# Mutations in a minibinder against Ambispora 12611_t:CDS:1

The target is the Ambispora protein 12611_t:CDS:1, possibly a single domain of it.

Target sequence: MNWLEIGIGESQQPIETSMTMEDLAKVVYMLADYVKWKRFCLLGYFMGGMIALTAALNTSPGFKIEKLVLCSTTSKTIFSEYIEGLKSFDKQSFTPEQKKKFVLKMLEINFAKEWIEVNPSVYAQIVESEKKSTNRKSPAVIVKQTQAIDKFNAESELSDILIPTLILHGDKDNLIPIYNGEAIHRRMPNSKFVALENVGYLFYIEYPGSAKIIGAFLASEDYSISK

Starting binder sequence: EDDDDDDFRSRSLSKILSELLRLVFKSFGGPPSFVIIFPRSDDKNPPGDVLALVFDADGDPSSVRALSFSSSIDIEDAEKKLRKIVLKLRRSR

Predicted structure:
């Protein structure tokens, strides 16, 4: 049995082998129905942001999304250097040393470079944890994830979303460049945009104060903390 | 007052995000992606109640996780229901 080829070969096959963003949005509504939450707020991080936007565009009868929080996300998927690197890595025969360098490069993209430089001990612990991890997503799984993401485009429909929305994005995000969050903000009429200075993709790790910003928004906008 | 509610919700969210970070970062080994559902606060849903959903893009029932920070939700039951929902939706495709 050839497990290494399942994701790659099959990922180039018909779309019907994976869940769509619409399917994932239905999961949100079906689970909300199970727990009897008819009115709620959604926070979505990267792919979760795409799911949240899709849920806002495809509302389920009897349910209401009252607020959105969009974190390190985009309204239209473009091929990034990260995604193209993963596809190239999986198709090439690399030496063990080249694979190690590539994996470390992929880990780095989650963080602002300055944060790594200021937090070398914390980052070293993350690197050691990644080296020991047996639960890491394989390149094949990541490629399948990118297929679902690759078809996502809600850009032309964003102006239909009137839900109050908070958009948070690190200005050093190398995975999802900040112009993606800015593009959402320009197209969503009831949105606030917060750029986190010197912060990367995992902004809740690099800037724990982000939880306070989100919490204030979810509770009431009249009590802004940063002013 | 509204200021008291904002502070309570902010502290609850910070705790939830800390727990979620620990679980997601350890369990999936790639760029974290998740959705958090915050119910409307009322007598049945205190401000700290949330349900977080973590997915692989493939939607494999064995890899989806549900996290709850509510005493009113059985996390094991919610996760079991989540897996059934995902399986049902995949079969319809």
């Amino acid at each position: 049995m050839n497990w290494l080829e399942i994701g790659i070969g099959e990922s180039q096959q018909p779309i019907e082998t994976s869940m769509t963003m619409e399917d994932l949005a239905k999961v949100v509504y079906m689970l909300a129905d199970y727990v009897k939450w008819k009115r709620f707020c959604l926070l979505g991080y990267f792919m979760g942001g795409m799911i949240a936007l899709t849920a806002a565009l495809n509302t389920s009868p009897g349910f209401k999304i009252e607020k959105l929080v969009l974190c390190s996300t985009t309204s239209k998927t473009i091929f990034s250097e990260y995604i193209e690197g993963l596809k190239s890595f999986d198709k090439q025969s690399f030496t063990p040393e080249q694979k190690k360098k590539f994996v470390l490069k992929m880990l780095e993209i989650n963080f602002a470079k300055e944060w790594i430089e200021v937090n070398p001990s914390v980052y070293a612990q993350i690197v050691e944890s990644e080296k020991k991890s047996t639960n890491r997503k394989s390149p094949a799984v990541i490629v399948k994830q990118t297929q679902a993401i690759d078809k996502f485009n809600a850009e032309s429909e964003l102006s239909d979303i009137l839900i109050p929305t908070l958009i948070l994005h690190g200005d050093k995000d190398n995975l999802i460049p900040i112009y993606n969050g800015e593009a959402i903000h320009r197209r969503m009429p009831n949105s606030k945009f917060v750029a986190l200075e010197n912060v990367g993709y995992l902004f809740y790790i690099e800037y724990p104060g982000s939880a306070k910003i989100i919490g204030a928004f979810l509770a009431s906008e009249d009590y802004s903390i940063s002013k | 007052e509204d200021d008291d509610d904002d502070d309570f919700r902010s502290r609850s969210l910070s705790k939830i995000l800390s727990e979620l970070l620990r679980l997601v970062f350890k369990s999936f080994g790639g760029p974290p992606s998740f959705v958090i559902i915050f119910p409307r606060s009322d007598d049945k849903n205190p401000p700290g109640d949330v349900l977080a959903l973590v997915f692989d893009a493939d939607g494999d029932p064995s890899s989806v996780r549900a996290l709850s920070f509510s005493s009113s939700i059985d996390i094991e039951d919610a996760e079991k229901k989540l897996r059934k929902i995902v399986l049902k939706l995949r079969r319809s495709r």

Nothing here was tested in an assay: all structures and effects on binding are model predictions.

## E1→S, P39→S and D77→E

The binder mutations E1→S, P39→S and D77→E are together predicted to destabilize the complex relative to the starting design. Position 1 stays out of the interface, and S39 meets target W37 as the proline did. In helix 2, D77 hydrogen-bonds to target Y34, but the longer glutamate only grazes it. The binder also moves, drawing L13 away from target A211 and I214, so several losses may contribute.

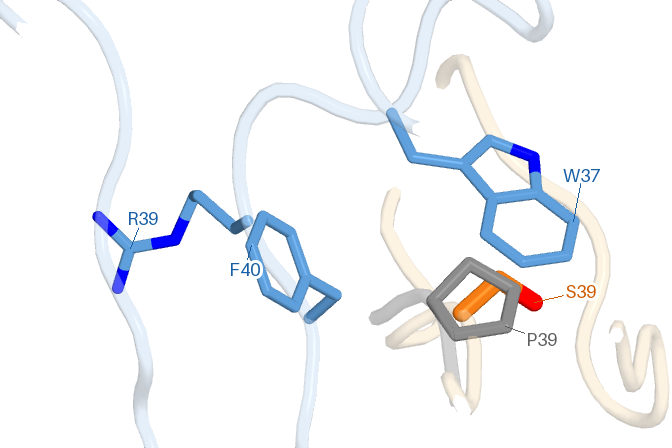
P39→S beside target W37, R39 and F40, with the old side chain gray, the new one orange and target residues blue. Dashes in these pictures mark polar contacts in a single prediction; the description keeps to bonds found in a majority of the models.

## D6→E and F34→Y

Pairing D6→E with F34→Y is also predicted to destabilize the complex. In helix 1, E6 gives up the aspartate's contact with target A219. In strand 1, Y34 preserves the backbone pairing with target Y45 and the packing against target L43, Y45 and Y204. Its hydroxyl may be costly to bury there, although the contacts show no clear defect.

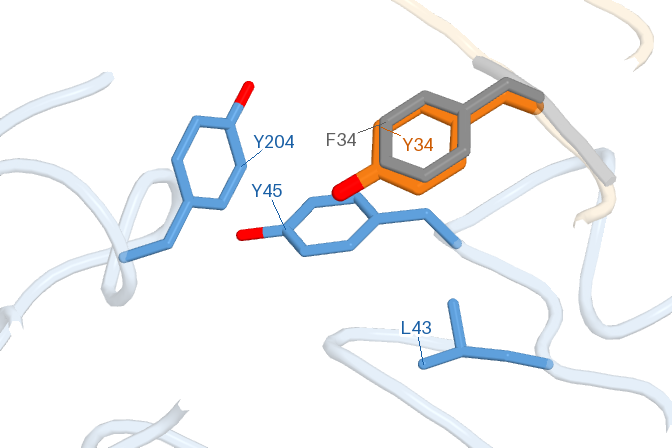
F34→Y with target L43, Y45 and Y204.

## I36→W, G59→S and R93→H

A large predicted destabilization follows I36→W, G59→S and R93→H, and the binder can no longer be placed reliably. In the starting design, I36 pairs its backbone with target L43 and rests against that side chain, G59 brushes target M19, and R93 forms a salt bridge with target D23. Tryptophan might crowd the paired strands, and mostly neutral histidine would replace the bridge poorly, but neither idea can be checked.

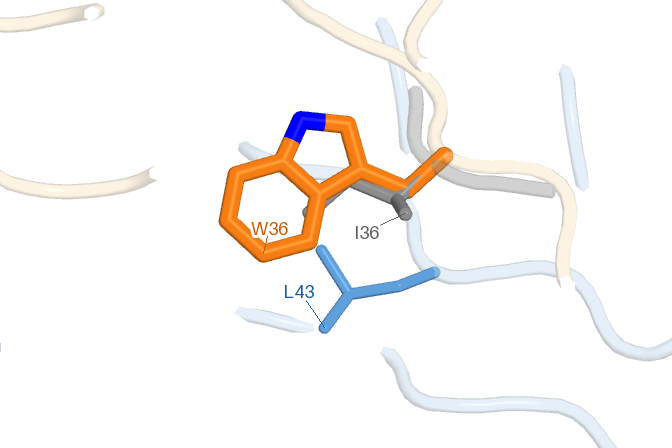
I36→W near target L43.

## L13→I, L51→V and F55→E

The variant with L13→I, L51→V and F55→E is predicted to destabilize the complex. As the binder repositions, residue 13 trades target A211 for G215 and L218. In strand 2, the shorter V51 keeps target W37 but loses L31. E55 exchanges the phenylalanine's hydrophobic contacts with target L24 and I51 for a salt bridge to K137 and a hydrogen bond to Q145. These polar gains apparently do not repay the lost packing.

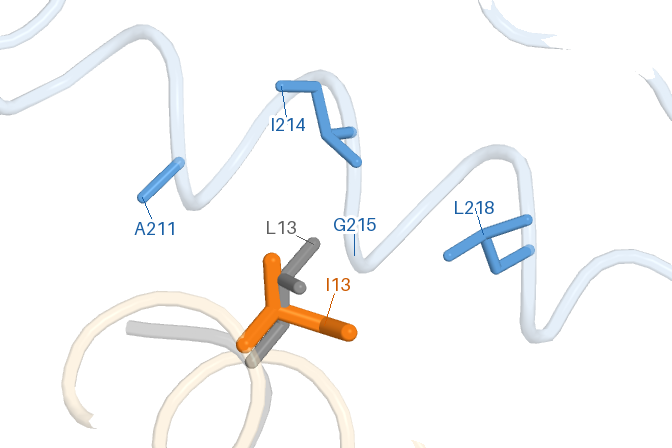
L13→I with target A211, I214, G215 and L218.

## G29→Y and P32→R

Together, G29→Y and P32→R are predicted to stabilize the complex. Both lie in the loop before strand 1. Where glycine hardly reached target E130, Y29 lies against target S129 and E130 and hydrogen-bonds to S129. R32 retains the backbone hydrogen bond to target Y201 but loses the proline's contact with L202. The binder resettles, and its S10 bonds to the backbone of target A216. The tyrosine's added surface plausibly helps, though neither mutation is tested alone. This variant becomes the best design so far.

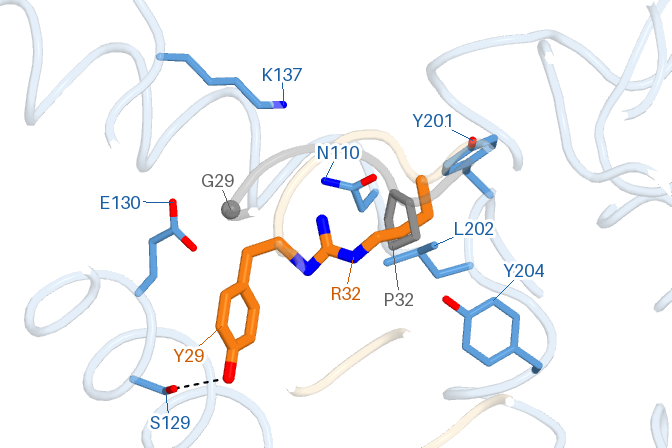
G29→Y and P32→R with target S129, E130, Y201 and L202.

## S14→R and R90→Y

Adding S14→R and R90→Y to that design is predicted to destabilize the complex strongly. R14 adds target A211 to the serine's contact with K212, but brings a positive charge beside that lysine. In helix 2, Y90 meets target I15 instead of M19, which binder V86 also releases. Charge repulsion and poorer coverage of the methionine are both possible causes.

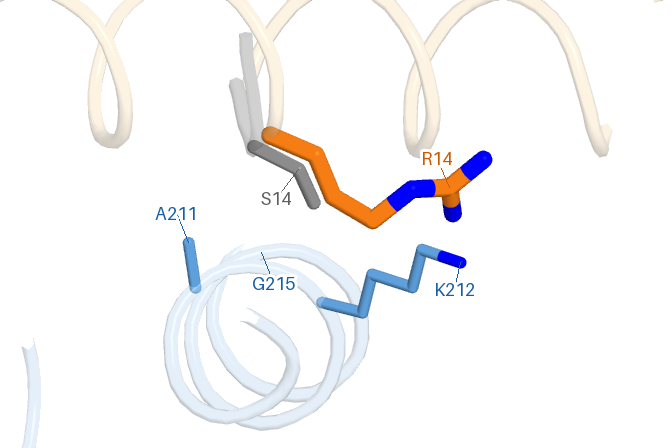
S14→R beside target A211, K212 and G215.

## V50→K, A57→E and I75→L

With V50→K, A57→E and I75→L, the predicted destabilization is again large. K50, like the valine, only skims target W37. Loop residue 57 leaves target K137 for M47 and Q145, hydrogen-bonding to the latter, and L75 reaches target L4 and I6 from a previously unengaged position. Binder F55 loses target M47 and P61 loses M19, but the contacts do not readily account for so large a decline.

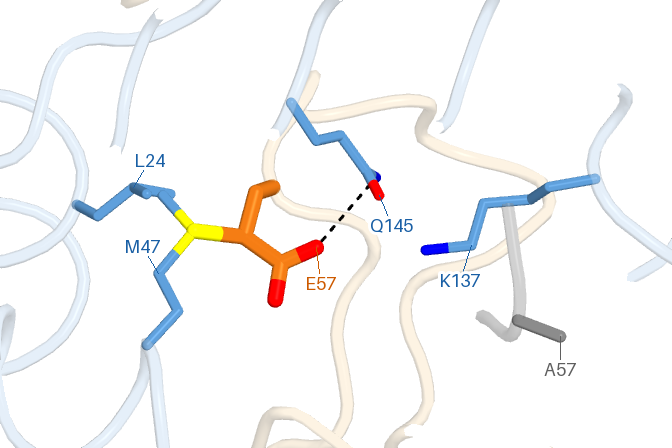
A57→E with target M47, K137 and Q145, the old binder superposed on the new pose.

## F25→A, P31→G and R40→L

The combination of F25→A, P31→G and R40→L is predicted to destabilize the complex severely. F25 in helix 1 spans target F111, I126, L202 and I205, of which alanine retains only I205. G31 loses the proline's contact with target L175 and probably loosens the loop. L40 finds target C41 and L218 but surrenders the arginine's backbone pairing with target R39 and salt bridge with E66. Each loss could matter.

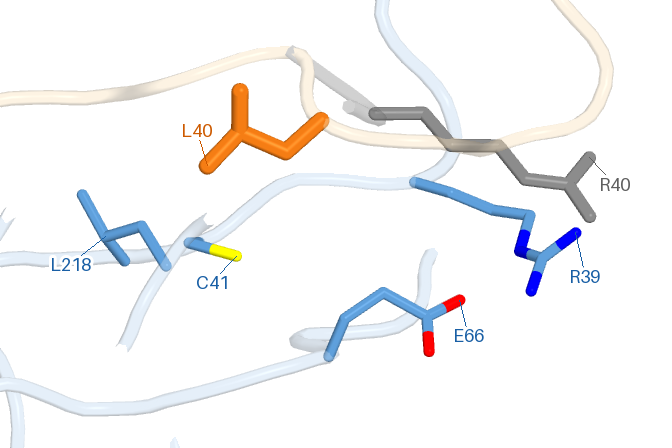
R40→L with target R39, C41, E66 and L218.

## A57→P and E76→A

Introducing A57→P and E76→A has a destabilizing predicted effect. P57 loses the alanine's contact with target K137, and nearby binder P61 separates from target M19. Position 76 has no persistent target contact in either form. Proline may restrict the loop unfavorably, although an indirect effect of A76 remains possible.

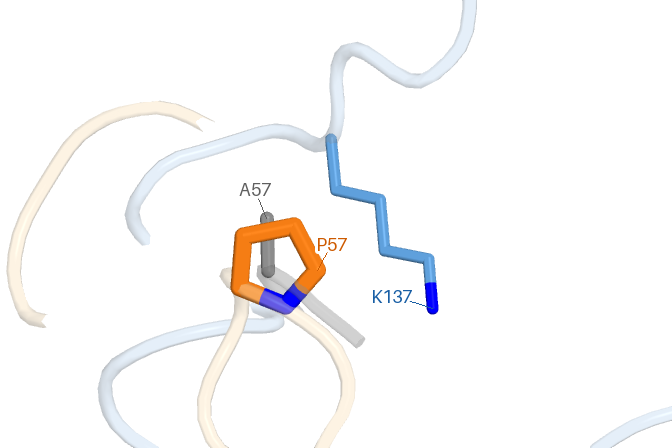
A57→P near target K137.

## Y29→L and R65→N

Y29→L with R65→N is predicted to destabilize the complex. Leucine cannot supply the tyrosine's hydrogen bond to target S129; it instead touches V103 and bonds through its backbone to E130. In strand 3, N65 engages target W3 and the I6 backbone, where arginine made no lasting contact. The binder moves and its F25 leaves target I205. The result fits a useful role for Y29 without isolating it.

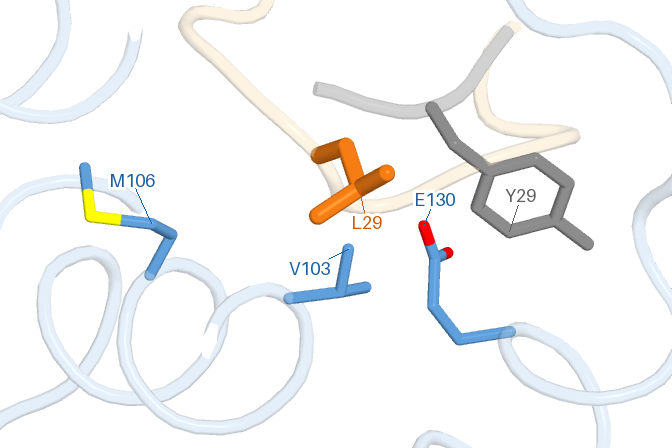
Y29→L with target V103, M106 and E130, the old binder overlaid on the new pose.

## L53→F and G59→Q

The complex is predicted to be destabilized by L53→F and G59→Q. In strand 2, L53 contacts target V28 and L31, whereas phenylalanine keeps only L31, perhaps because its flat ring fits less closely. Q59 hydrogen-bonds to the backbone of target M19, where the glycine had merely brushed Q145. Binder helix 1 also loses contacts with target A211 and A219.

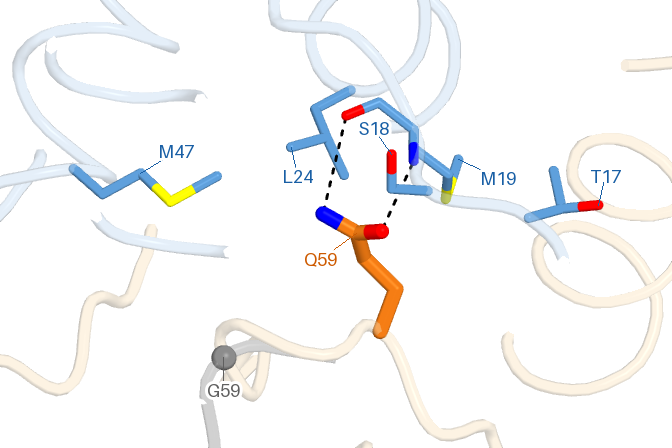
G59→Q near target S18, M19 and L24, the old binder superposed on the new pose.

## D6→R, S33→G and E76→A

Combining D6→R, S33→G and E76→A is predicted to destabilize the complex. R6 removes a negative charge near target E221 but forms no salt bridge, and A76 again stays clear of the target. At the start of strand 1, S33 touches target M47 and hydrogen-bonds to its backbone. Glycine loses both interactions and the binder shifts, suggesting that the serine helps secure this end of the strand.

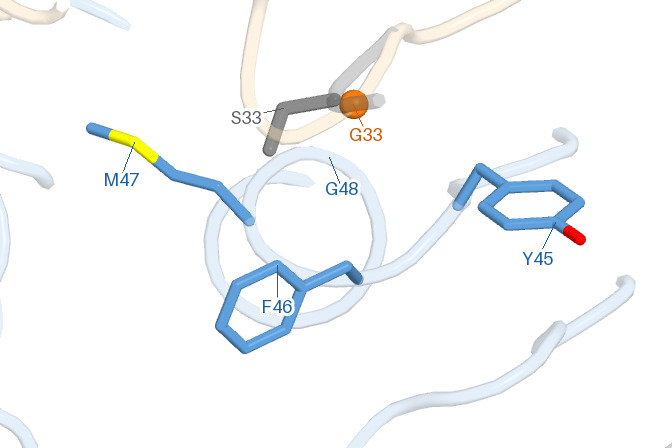
S33→G beside target Y45, F46, M47 and G48.

## F34→Y, V35→M and V50→T

F34→Y, V35→M and V50→T produce a large predicted destabilization. Y34 again preserves the phenylalanine's contacts, and position 50 remains marginal to target W37. V35 sits against target G48 and I51, while the longer methionine leaves G48 and extends to V28 and A52. The binder is displaced, and its P31 loses target L175. A compact, β-branched residue may suit position 35 better, though Y34 could share the cost.

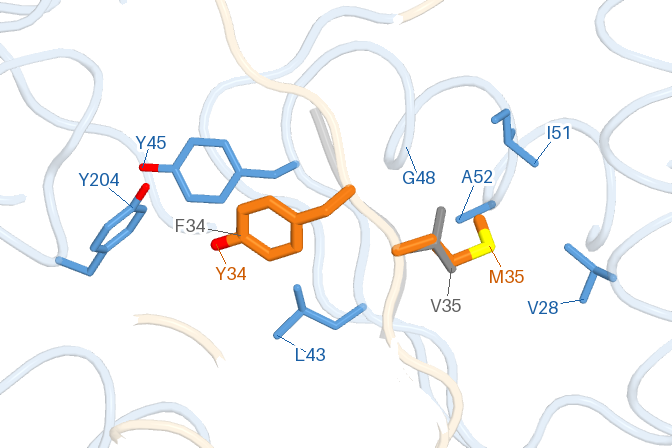
F34→Y and V35→M with target V28, L43, Y45, G48, I51 and Y204.

## L21→M, S68→F and I85→W

The variant carrying L21→M, S68→F and I85→W is predicted to destabilize the complex. M21 keeps the leucine's contact with target Y204. Unlike the serine, F68 pairs its backbone with target L4 and touches I6 and V35. W85 adds target K26 to the isoleucine's V27 and M30. In the altered pose, however, binder I73 leaves target W37 and L89 leaves M19, so the added bulk may disturb existing packing.

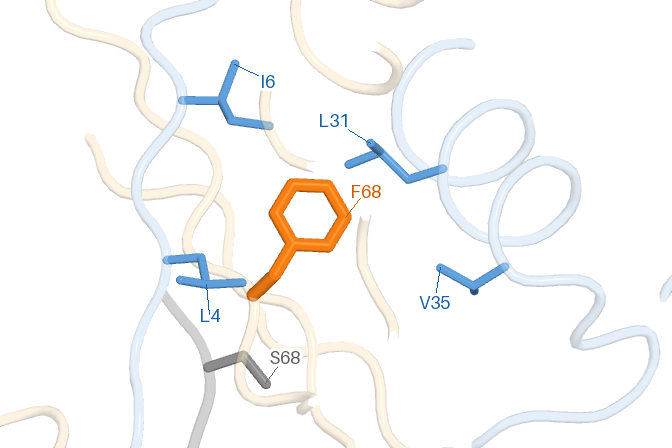
S68→F with target L4, I6, L31 and V35.

## R9→Q, S14→I and F25→L

The helix 1 mutations R9→Q, S14→I and F25→L are predicted to destabilize the complex. Q9 retains only a faint contact with target A219, and residue 14 moves from target K212 to A211 as the binder shifts. L25 holds target I126 but loses F111, L202 and I205. As with alanine, the smaller side chain covers less of this hydrophobic patch, which suggests a preference for the aromatic ring.

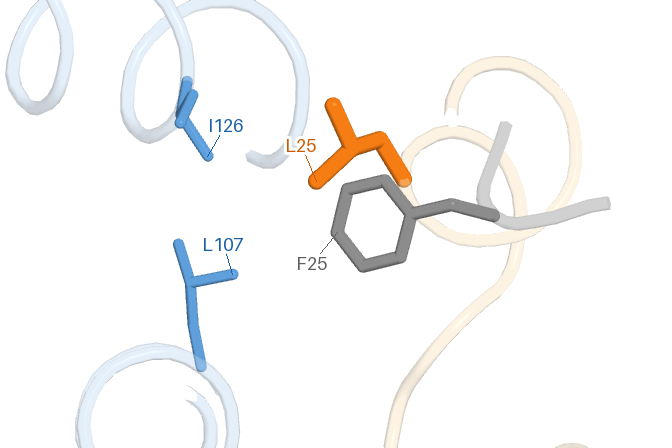
F25→L with target L107 and I126, the old binder overlaid on the new pose.

## D49→F, L51→A and L53→Y

Predicted destabilization is substantial for D49→F, L51→A and L53→Y. F49 adds target V35 to the aspartate's contact with W37. A51 loses both of the leucine's partners, target L31 and W37, and Y53 keeps target V28 but swaps L31 for V27. Neither strand 2 position now covers L31, and the binder moves. Along with the earlier V51 and F53 variants, this points to leucine as the better fit at both sites.

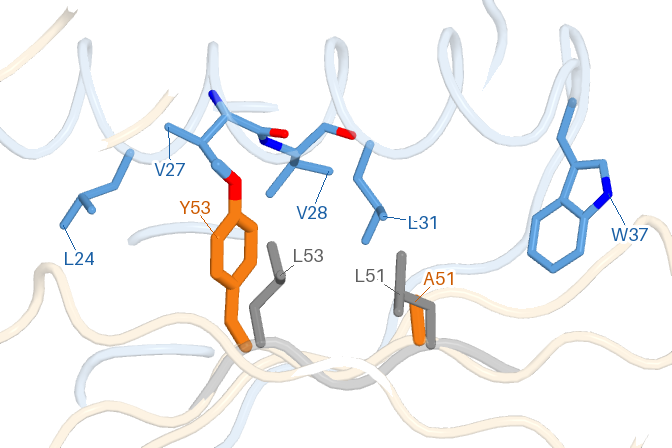
L53→Y and L51→A with target V27, V28, L31 and W37.

## L17→I and P31→K

L17→I and P31→K are jointly predicted to destabilize the complex. I17 maintains the contacts with target A211 and I214. K31 forms a salt bridge with target E130 but, like glycine before it, gives up the proline's contact with L175. A probably exposed charge pair may be worth less than the proline's packing and rigidity.

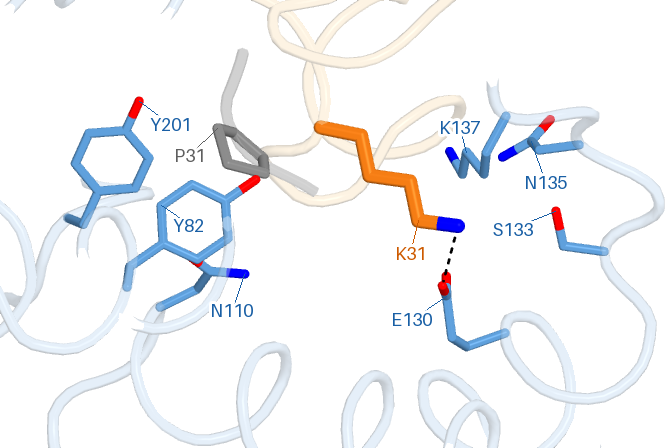
P31→K near target Y82, E130 and Y201.

## I37→L, F38→I and G59→V

The variant with I37→L, F38→I and G59→V is predicted to stabilize the complex. In strand 1, L37 keeps target V28, W37, F40 and L42 and also reaches A32. I38 preserves the backbone pairing with target C41 and the contacts with C41 and L218. V59 rests against target M19 and L24, where glycine offered no side chain. Binder S18 also engages target Y204, while F25 gains Y45 and loses I126. Fuller hydrophobic packing is a likely explanation, consistent with the poorer variants carrying polar S59 or Q59, but no mutation is isolated. All three are kept.

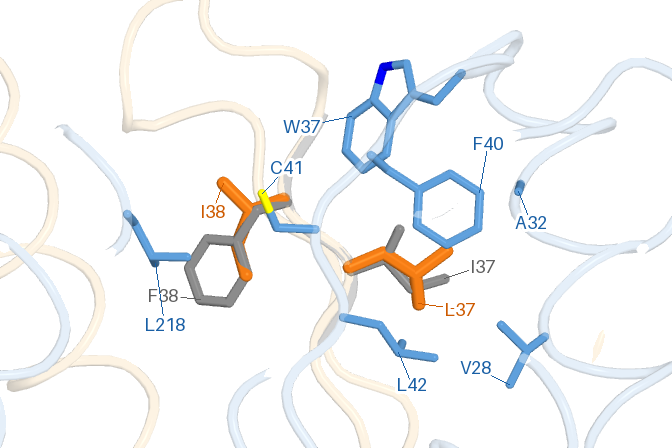
I37→L and F38→I with target V28, A32, W37, F40, C41, L42 and L218.

## The final design

This last variant is the best overall, carrying G29→Y, P32→R, I37→L, F38→I and G59→V. Its interface is modelled with confidence, and the complex is predicted to be much more stable than at the start. Y29 no longer makes a steady target contact, so its contribution is uncertain.

Final binder sequence: EDDDDDDFRSRSLSKILSELLRLVFKSFYGPRSFVILIPRSDDKNPPGDVLALVFDADVDPSSVRALSFSSSIDIEDAEKKLRKIVLKLRRSR

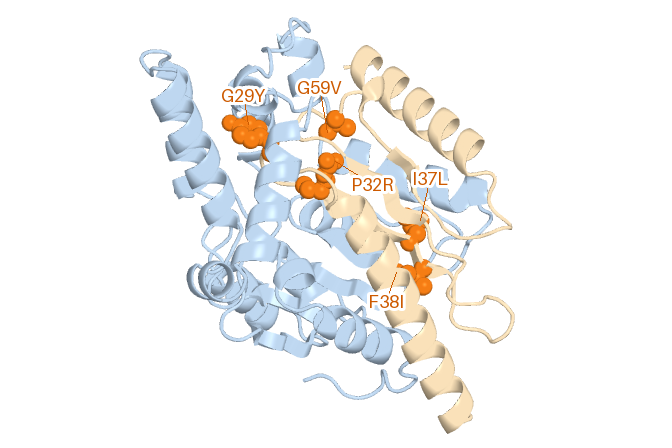
The final complex, with the target pale blue, the binder pale orange and mutated side chains as orange spheres.

## What the target favors

The predictions favor a binder strand that pairs through positions 34, 36, 38 and 40 with target Y45, L43, C41 and R39. Its preferred side chains are hydrophobic: phenylalanine at 34 and aliphatic residues at 35 to 38. S33 bonds to the target M47 backbone at one end, and R40 bridges to target E66 at the other.

Around this strand, the favored binder has aromatic F25 against target Y45, L202 and I205, and P31 against F46, Y82 and L175. Leucines 51 and 53 cover target L31, while F55 and V59 supply nonpolar surface for target L24. Binder helix 2 adds polar links from D77 to target Y34 and from R93 to target D23.

The predictions disfavor variants that shrink binder residues 25, 33 or 51, enlarge 34, 35, 36 or 53, or exchange packing at 31 or 55 for a salt bridge. Because mutations were always combined, these preferences are inferences, but new polar or peripheral contacts generally fail to offset lost hydrophobic packing.